Q: How does a small protein grip a surface where charged and nonpolar side chains sit side by side? That is the problem at this largely helical site on pyridoxal 5'-phosphate synthase from Algiphilus sp.

The target sequence is: MCPGRRRGRLSPSCGGARRHRGERSGDKERCATVLEEAMQKLRTMMEQAQLQGEAEYQSGALATASLGAQPSVRMVYVVHVEDNGPIFMASVHSGKGKQLIENPRVGLCLFWPQMQEQITLEGEAVLLDEAASDHYWKARLRDDQLGVWVSEAAQEDGEAAAPQQSLRAYRQRFRAVDVPRPESWRAFRIAPELIRFWSTGWHRLRNRVCYTRGQGDHWSVSEEQP

The starting minibinder, 81 residues long, is: MRPFAPTREQLREAARGVLRFLEREGPDASAAELMILIIAYMLRSDDPHAIFVYSYARRLYDRGELKEPDHVMAYVRRLAS

In silico complex, binder last:
Amino acid sequence: MCPGRRRGRLSPSCGGARRHRGERSGDKERCATVLEEAMQKLRTMMEQAQLQGEAEYQSGALATASLGAQPSVRMVYVVHVEDNGPIFMASVHSGKGKQLIENPRVGLCLFWPQMQEQITLEGEAVLLDEAASDHYWKARLRDDQLGVWVSEAAQEDGEAAAPQQSLRAYRQRFRAVDVPRPESWRAFRIAPELIRFWSTGWHRLRNRVCYTRGQGDHWSVSEEQP
Amino acid sequence: MRPFAPTREQLREAARGVLRFLEREGPDASAAELMILIIAYMLRSDDPHAIFVYSYARRLYDRGELKEPDHVMAYVRRLAS
């Protein structure tokens, strides 16, 4: 079952589209459309952050928790933003990977200090399949891919060959081919339930636009003043 | 004022971790190899500021300012000082 929130707002009729007016304040479009709007807003802001020179415009703080509610936080890299949520990759052998498998509840904070903008998302991490993981893997720089292999080897062996020796072995092993994805390195999508966009500007908060998933697969959109 | 970037001390501490790793693991590494080793360290580290050490070094590296391994090491040492 997919709970949500509903806020109806209509376009004019065009070739059979329903005609409406006087949609009640607070009516929403269907859940997927409102979520897609929020994700498009996120993508637009990330693009602006990149253009304005934010060094880590794709990096965010990801919060996870054990089933016993022990929190943990670390930086992750948002590799892409799909219409239904942002994507990050992580090792399922890492502490955060194990927590995500045990308890999928997550929060993500993206902050761009030069733009004075902050976005938070709360919801659940969904482990994606191998094909999706391969898809996002292929978009990464080769140096990043090799760094993942070196990092994964150290975690699995505990005292394997020195990292430099491992790096050189992997560079030689993959010399003529694309670097394959380690099986433990998987893509996760955050399925949002709450999304907040903040402008944090100097000496005042301006607006917060909040997207909240309610029952019946409906989303509400609200604006908060500080 | 709302400062965001890691404090100088936070950056210094993260850079010290990176530096120790590179000094132990990369005595004969090329500049490109050192950059990849920084990525591997960042992925293993619990220090949330290691990503900034990588990001700052990567920016200079991509601009051609860290062409030799000694350039990479000197930069990381400067951050660590």

How do they meet?

A: The binder's helix 2 lies against a target surface running from D143 to R171. Helix 1 reaches target P163, helix 3 meets target E56, M75 and D143, and the opening loop touches target F111. All the structures and binding outcomes here are computed estimates, and none has been measured.

Q: Does F21->L/S30->Y make this a better binder?

A: No, it is predicted to be a worse one, so the start remains the running best. Binder F21 in helix 1 rests on target P163, while loop residue S30 only grazes target R168. The variant cannot be placed reliably on the target. A lost ring contact or added bulk in the loop could be responsible, but the two mutations cannot be separated.

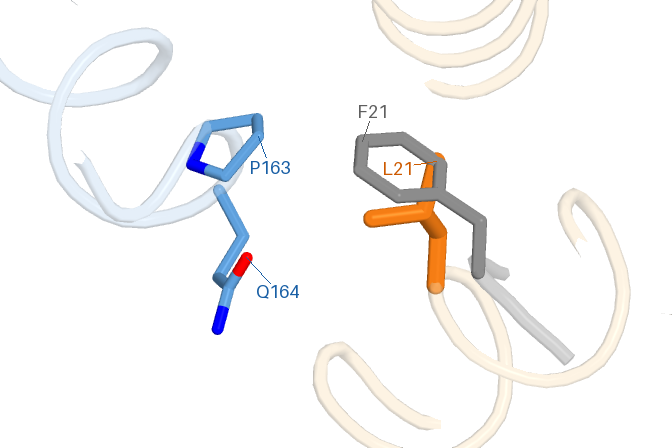
F21->L near target P163 and Q164, with the old side chain gray, the new one orange and target residues blue. Throughout, dashed lines are the polar contacts of just the one model drawn; a bond that most other predictions lack is treated as absent in the text.

Q: Suppose I36->S is introduced. What happens to binding?

A: It is expected to weaken. Binder I36 in helix 2 nestles against target D143, L146 and L167, and with serine no dependable bound arrangement emerges. A short polar side chain probably cannot cover those leucines as isoleucine does.

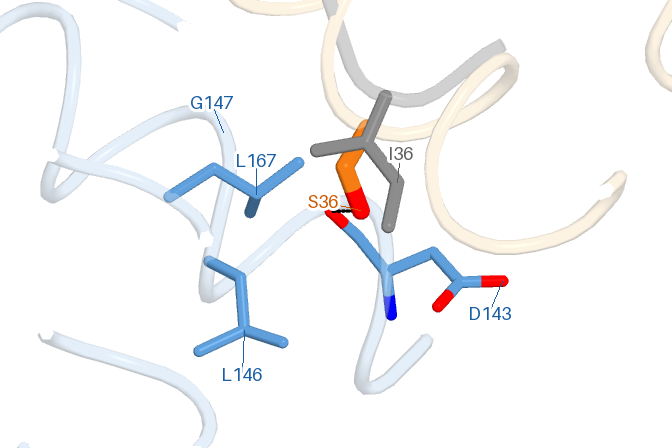
I36->S beside target D143, L146, G147 and L167.

Q: Is R2->S an upgrade or a downgrade?

A: A predicted upgrade, and it becomes the running best. R2, in the binder's opening loop, has no lasting contact with the target, whereas serine settles against target F111 and P113. A small, uncharged residue may let the loop approach this nonpolar patch more easily.

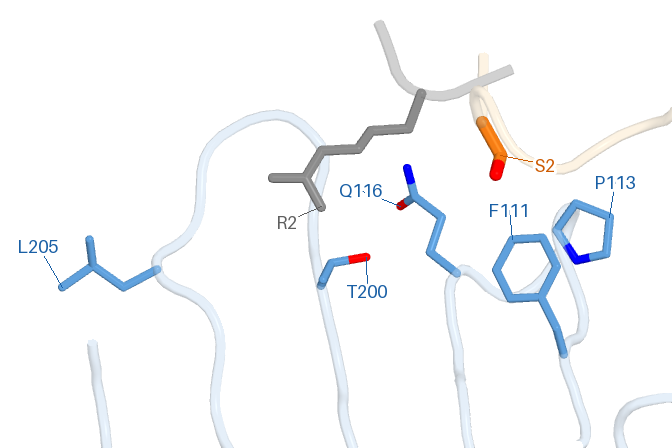
R2->S with target F111, P113 and Q116.

Q: How would you summarise the effect of L37->M?

A: Reduced binding, according to the predictions. Binder L37 in helix 2 touches target P163, Q164 and L167, and methionine gives up L167. Binder I51 gains target M75, but other contacts slip, including the packing of binder E33 against target R168. Branched leucine may fit this spot better than a flexible, linear chain.

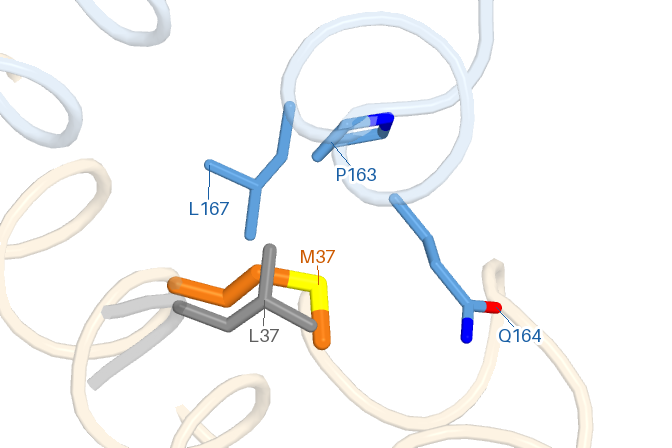
L37->M among target P163, Q164 and L167.

Q: Up, down or flat: how does R59->M affect binding?

A: Down, as modelled. Neither side chain at this helix 3 position holds on to the target. A hydrogen bond from binder S55 to the backbone of target A55 disappears, but the contacts offer no direct explanation.

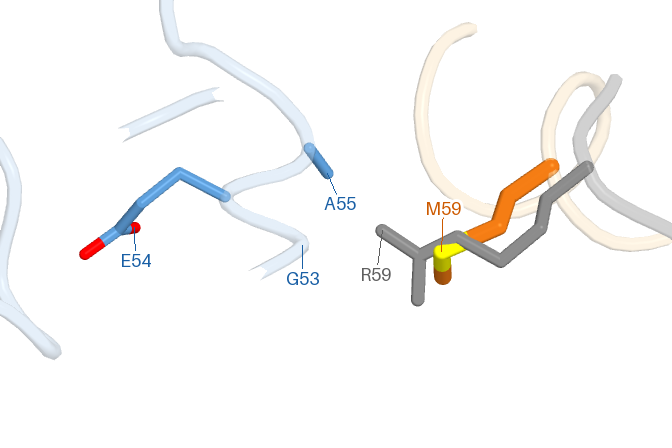
R59->M with target G53, E54 and A55.

Q: Does R44->Y reduce affinity for the target?

A: No, predicted affinity seems steady, and the running best keeps arginine. Binder R44 in helix 2 lies against target S151 and A154. Tyrosine retains A154, reaches Q155 and forms a backbone hydrogen bond with S151. Elsewhere, binder I51 trades target E56 for M75, and binder E33 and I39 lose some packing, so gains and losses may cancel.

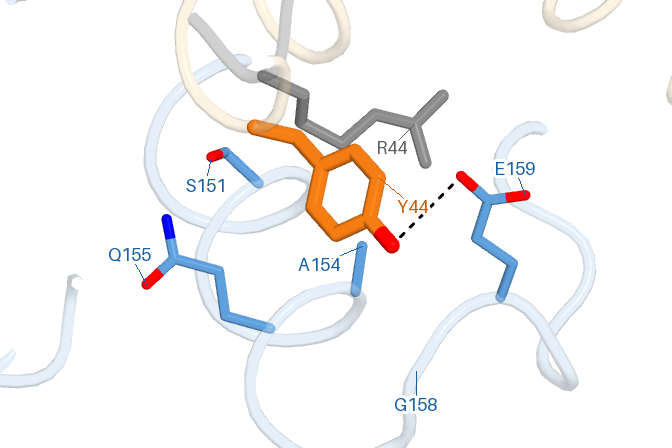
R44->Y beside target S151, A154 and Q155.

Q: Does E33->L make it a better binder?

A: No, a far worse one by prediction. Binder E33 in helix 2 forms salt bridges with target R168 and R171 and leans on L167. The leucine variant has no trustworthy placement. Leucine could offer nonpolar contact but cannot pair with arginines, which suggests that the negative charge matters.

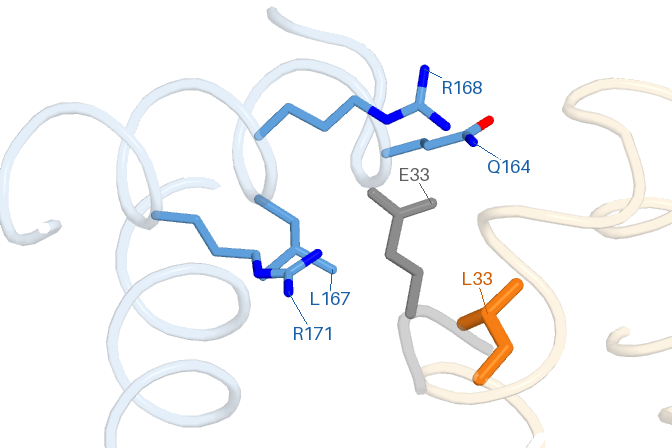
E33->L, laid onto the earlier design's pose, with target L167, R168 and R171.

Q: Suppose the binder carries G26->A. What happens then?

A: Binding is expected to improve greatly, and this mutation joins R2->S in the running best. G26, in the loop after the binder's helix 1, has no stable target contact, and alanine merely brushes target Q164. Binder F4 gains target P113, while binder S55 loses its hydrogen bond to target A55 and its packing against E56. These shifts hardly explain so large a gain. Alanine restricts the backbone more than glycine and may steady the loop.

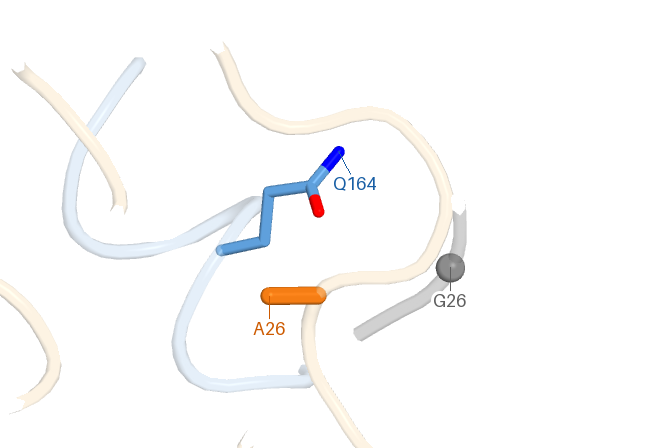
G26->A near target Q164, with the old binder laid onto the new pose.

Q: For binding, is L43->Q an upgrade or a downgrade?

A: A computed downgrade. Binder L43 in helix 2 covers target V148 and S151. Glutamine keeps S151 and reaches W185 but leaves V148, amid mixed changes in the binder's helix 3 and opening loop. A polar amide is plausibly a poor substitute for leucine beside that valine.

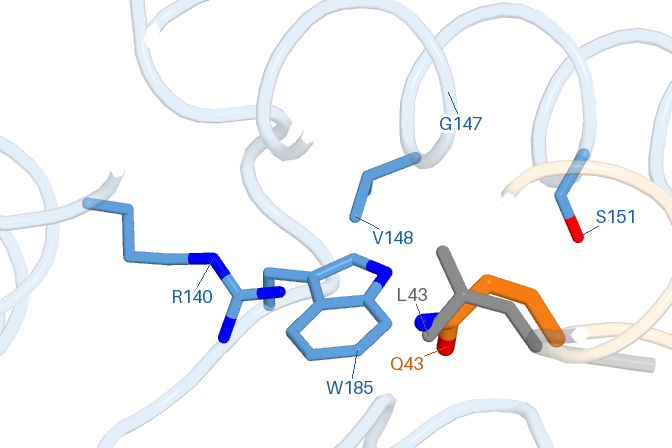
L43->Q among target V148, S151 and W185.

Q: In brief, what is the consequence of E33->R?

A: Sharply reduced binding is predicted. The binder glutamate that pairs with target R168 and R171 becomes a positive residue, and no convincing complex forms. Repulsion is plausible, although leucine also fares very badly here, so losing the salt bridges may be enough.

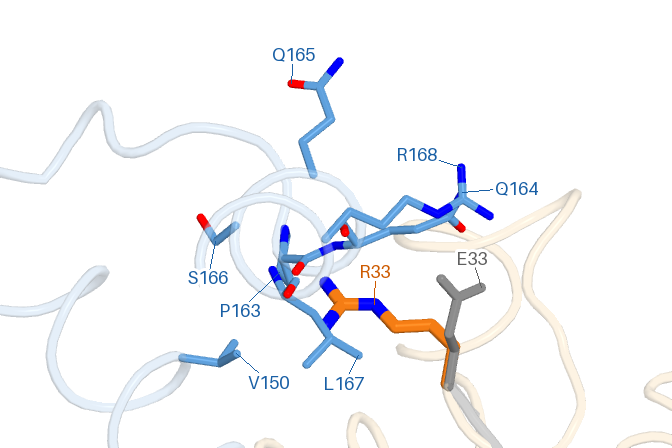
E33->R, laid onto the earlier design's pose, with target Q164, L167 and R168.

Q: Is binding up, down or flat with A40->Y?

A: Down, in the prediction. Binder A40 in helix 2 sits close against target G147 and V150. Tyrosine leaves G147 and spreads across V150, S151, A154 and P163. Helix 3 also adds contacts, including a hydrogen bond from binder Y54 to target D144. These apparently do not make up for alanine's snug fit over the glycine.

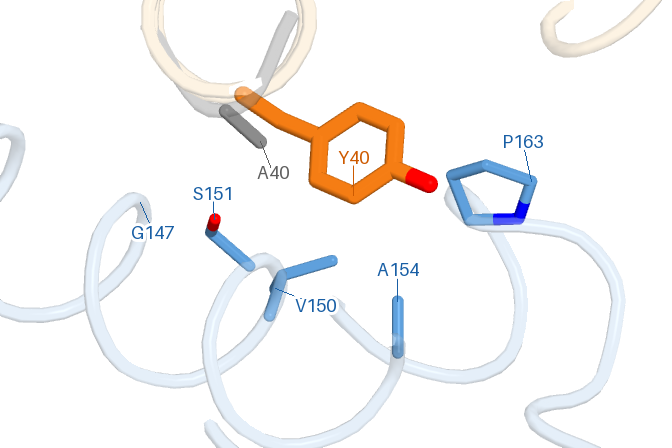
A40->Y with target G147, V150, S151, A154 and P163.

Q: Does A40->L lower affinity?

A: Yes, computed affinity falls steeply. Where the binder's alanine fits against target G147 and V150, leucine leaves the binding arrangement uncertain. Its branched side chain may hold the helices apart. Size alone cannot set the penalty, since the larger tyrosine costs less.

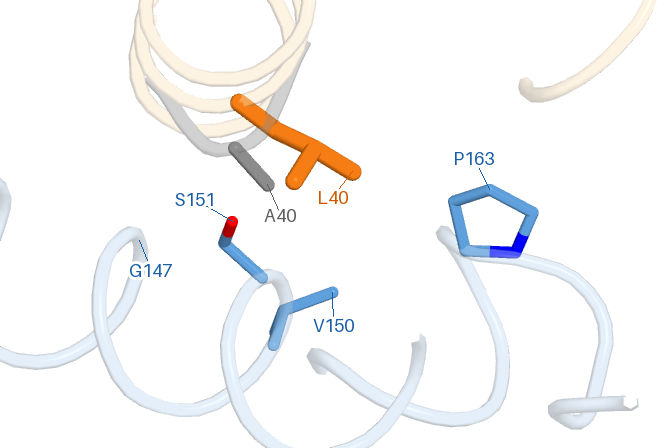
A40->L beside target G147, V150, S151 and P163.

Q: Does A40->M give a better binder?

A: No, the modelled binder is worse, and alanine stays. Methionine touches target V150, S151 and P163, and binder Y56 gains target A55, but the G147 contact is lost again. Methionine and tyrosine may redirect their bulk more readily than leucine, yet all three results suggest that this spot suits a small residue.

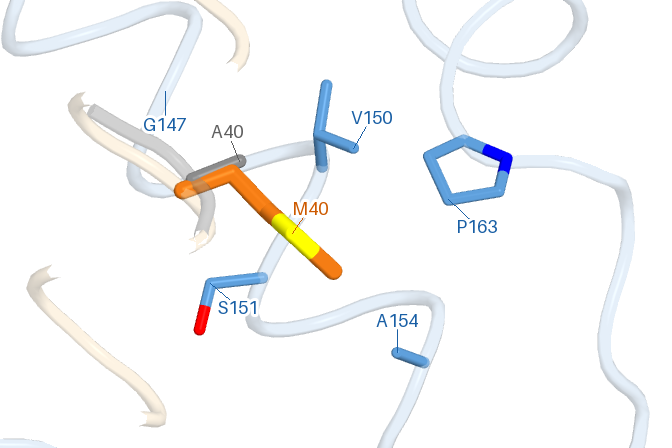
A40->M among target G147, V150, S151 and P163.

Q: Suppose I39->Y/R58->K is introduced. How does binding respond?

A: It is predicted to weaken. Binder I39 in helix 2 lies over target D143, D144 and G147, and tyrosine drops D143 while forming a hydrogen bond to target R140. In helix 3, binder R58 has a salt bridge with target D143 that lysine does not maintain, despite its like charge. The looser hold on D143 may explain the result, though neither mutation can be blamed alone.

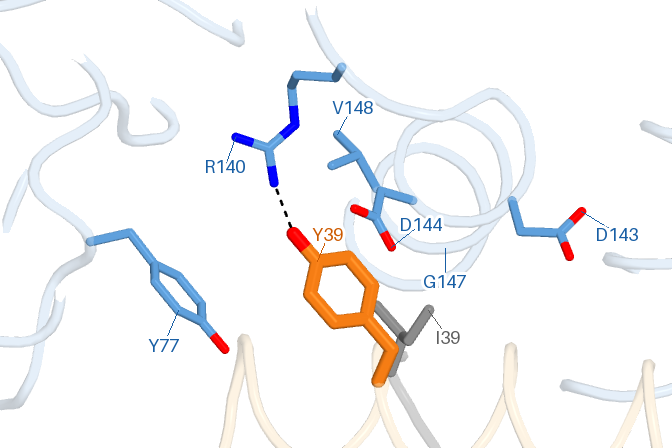
I39->Y with target R140, D143, D144 and G147.

Q: Does L43->Y count as an upgrade or a downgrade?

A: Neither; it is a predicted sideways move, so leucine stays. Tyrosine loses target S151 but keeps V148, adds W185 and forms a hydrogen bond to R140. Glutamine also reaches W185 yet ranks lower, which points to covering target V148 as the more useful job of this binder position.

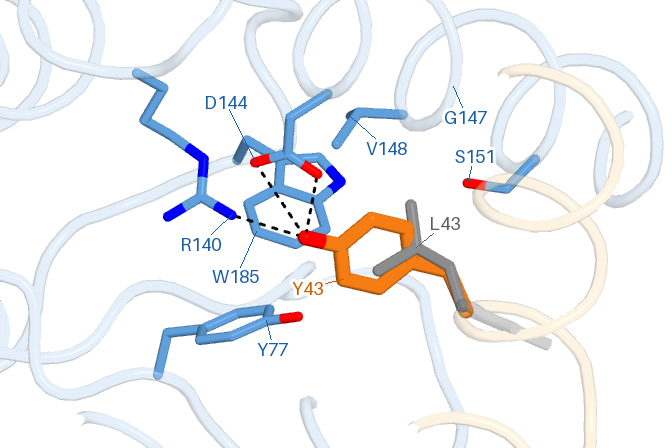
L43->Y beside target R140, V148 and W185.

Q: How would you sum up R44->T?

A: Essentially unaltered binding, as computed, and it is not carried forward. Threonine keeps target S151 and loses A154, while contacts shift in the binder's opening loop. With arginine, tyrosine and threonine ranking alike, binder position 44 appears tolerant.

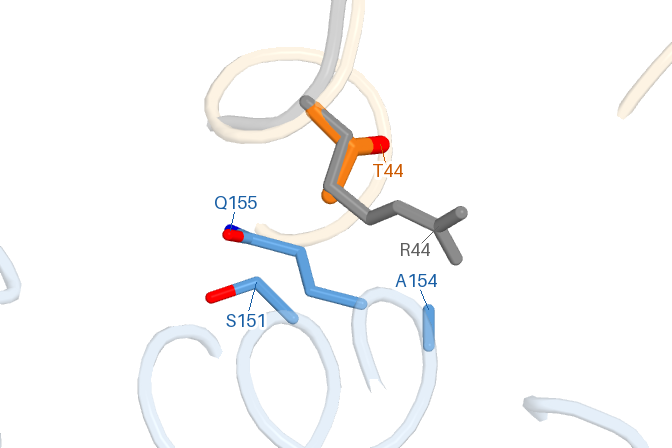
R44->T near target S151, A154 and Q155.

Q: Up, down or flat for A32->H/I51->P?

A: Up, by prediction, and both mutations enter the running best. Binder A32 in helix 2 has no persistent target contact, whereas histidine rests against target D143 and forms a hydrogen bond to it. In helix 3, binder I51 presses on target E56, which proline only skims, and binder Y56 gains target A55. The new hydrogen bond is an appealing explanation, but proline could also reshape helix 3, and neither mutation is seen alone.

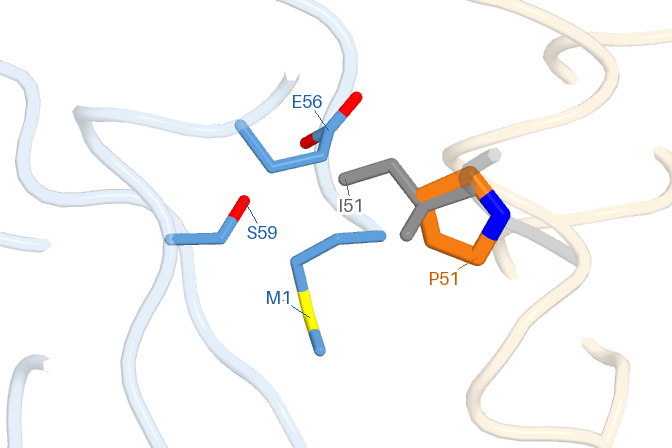
I51->P with target M1, E56 and S59.

Q: Which design ranks best overall?

A: The one carrying R2->S/G26->A/A32->H/I51->P. It is predicted to bind far better than the start, with a confidently modelled interface.

Its sequence is: MSPFAPTREQLREAARGVLRFLEREAPDASAHELMILIIAYMLRSDDPHAPFVYSYARRLYDRGELKEPDHVMAYVRRLAS

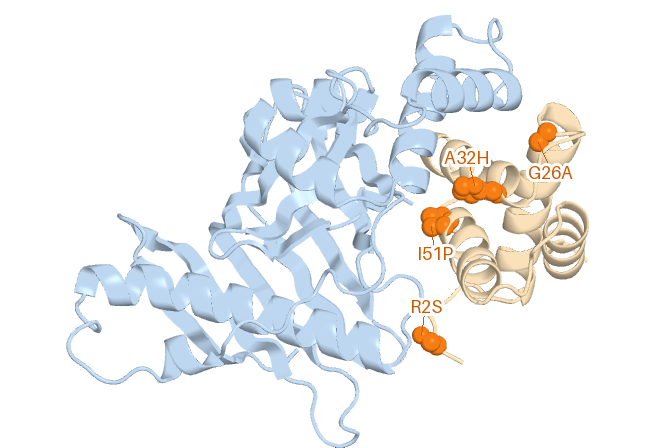
The whole final complex, with the target pale blue, the binder pale orange and the side chains that differ from the start as orange spheres.

Q: What does this target want from a binder?

A: The predictions favor a closely fitting, largely nonpolar face on helix 2, with matching charges around it. Binder E33 supplies the acid for target R168 and R171. Branched hydrophobic I36 and L37 cover the area around target L167, and small A40 fits over target G147. Binder position 43 does best with a side chain that covers target V148, either leucine or tyrosine, while position 44 accepts varied chemistry.

Around target D143, the favored design combines binder H32, I39 and R58, and it keeps F21 against target P163, although their separate contributions are unresolved. In the binder's loops, serine at position 2 and especially alanine at 26 are preferred, even though that alanine scarcely meets the target.

The predictions argue against removing or reversing the charge at binder position 33, putting serine at 36, methionine at 37 or glutamine at 43, and adding bulk at 40, even when that bulk brings extra contacts.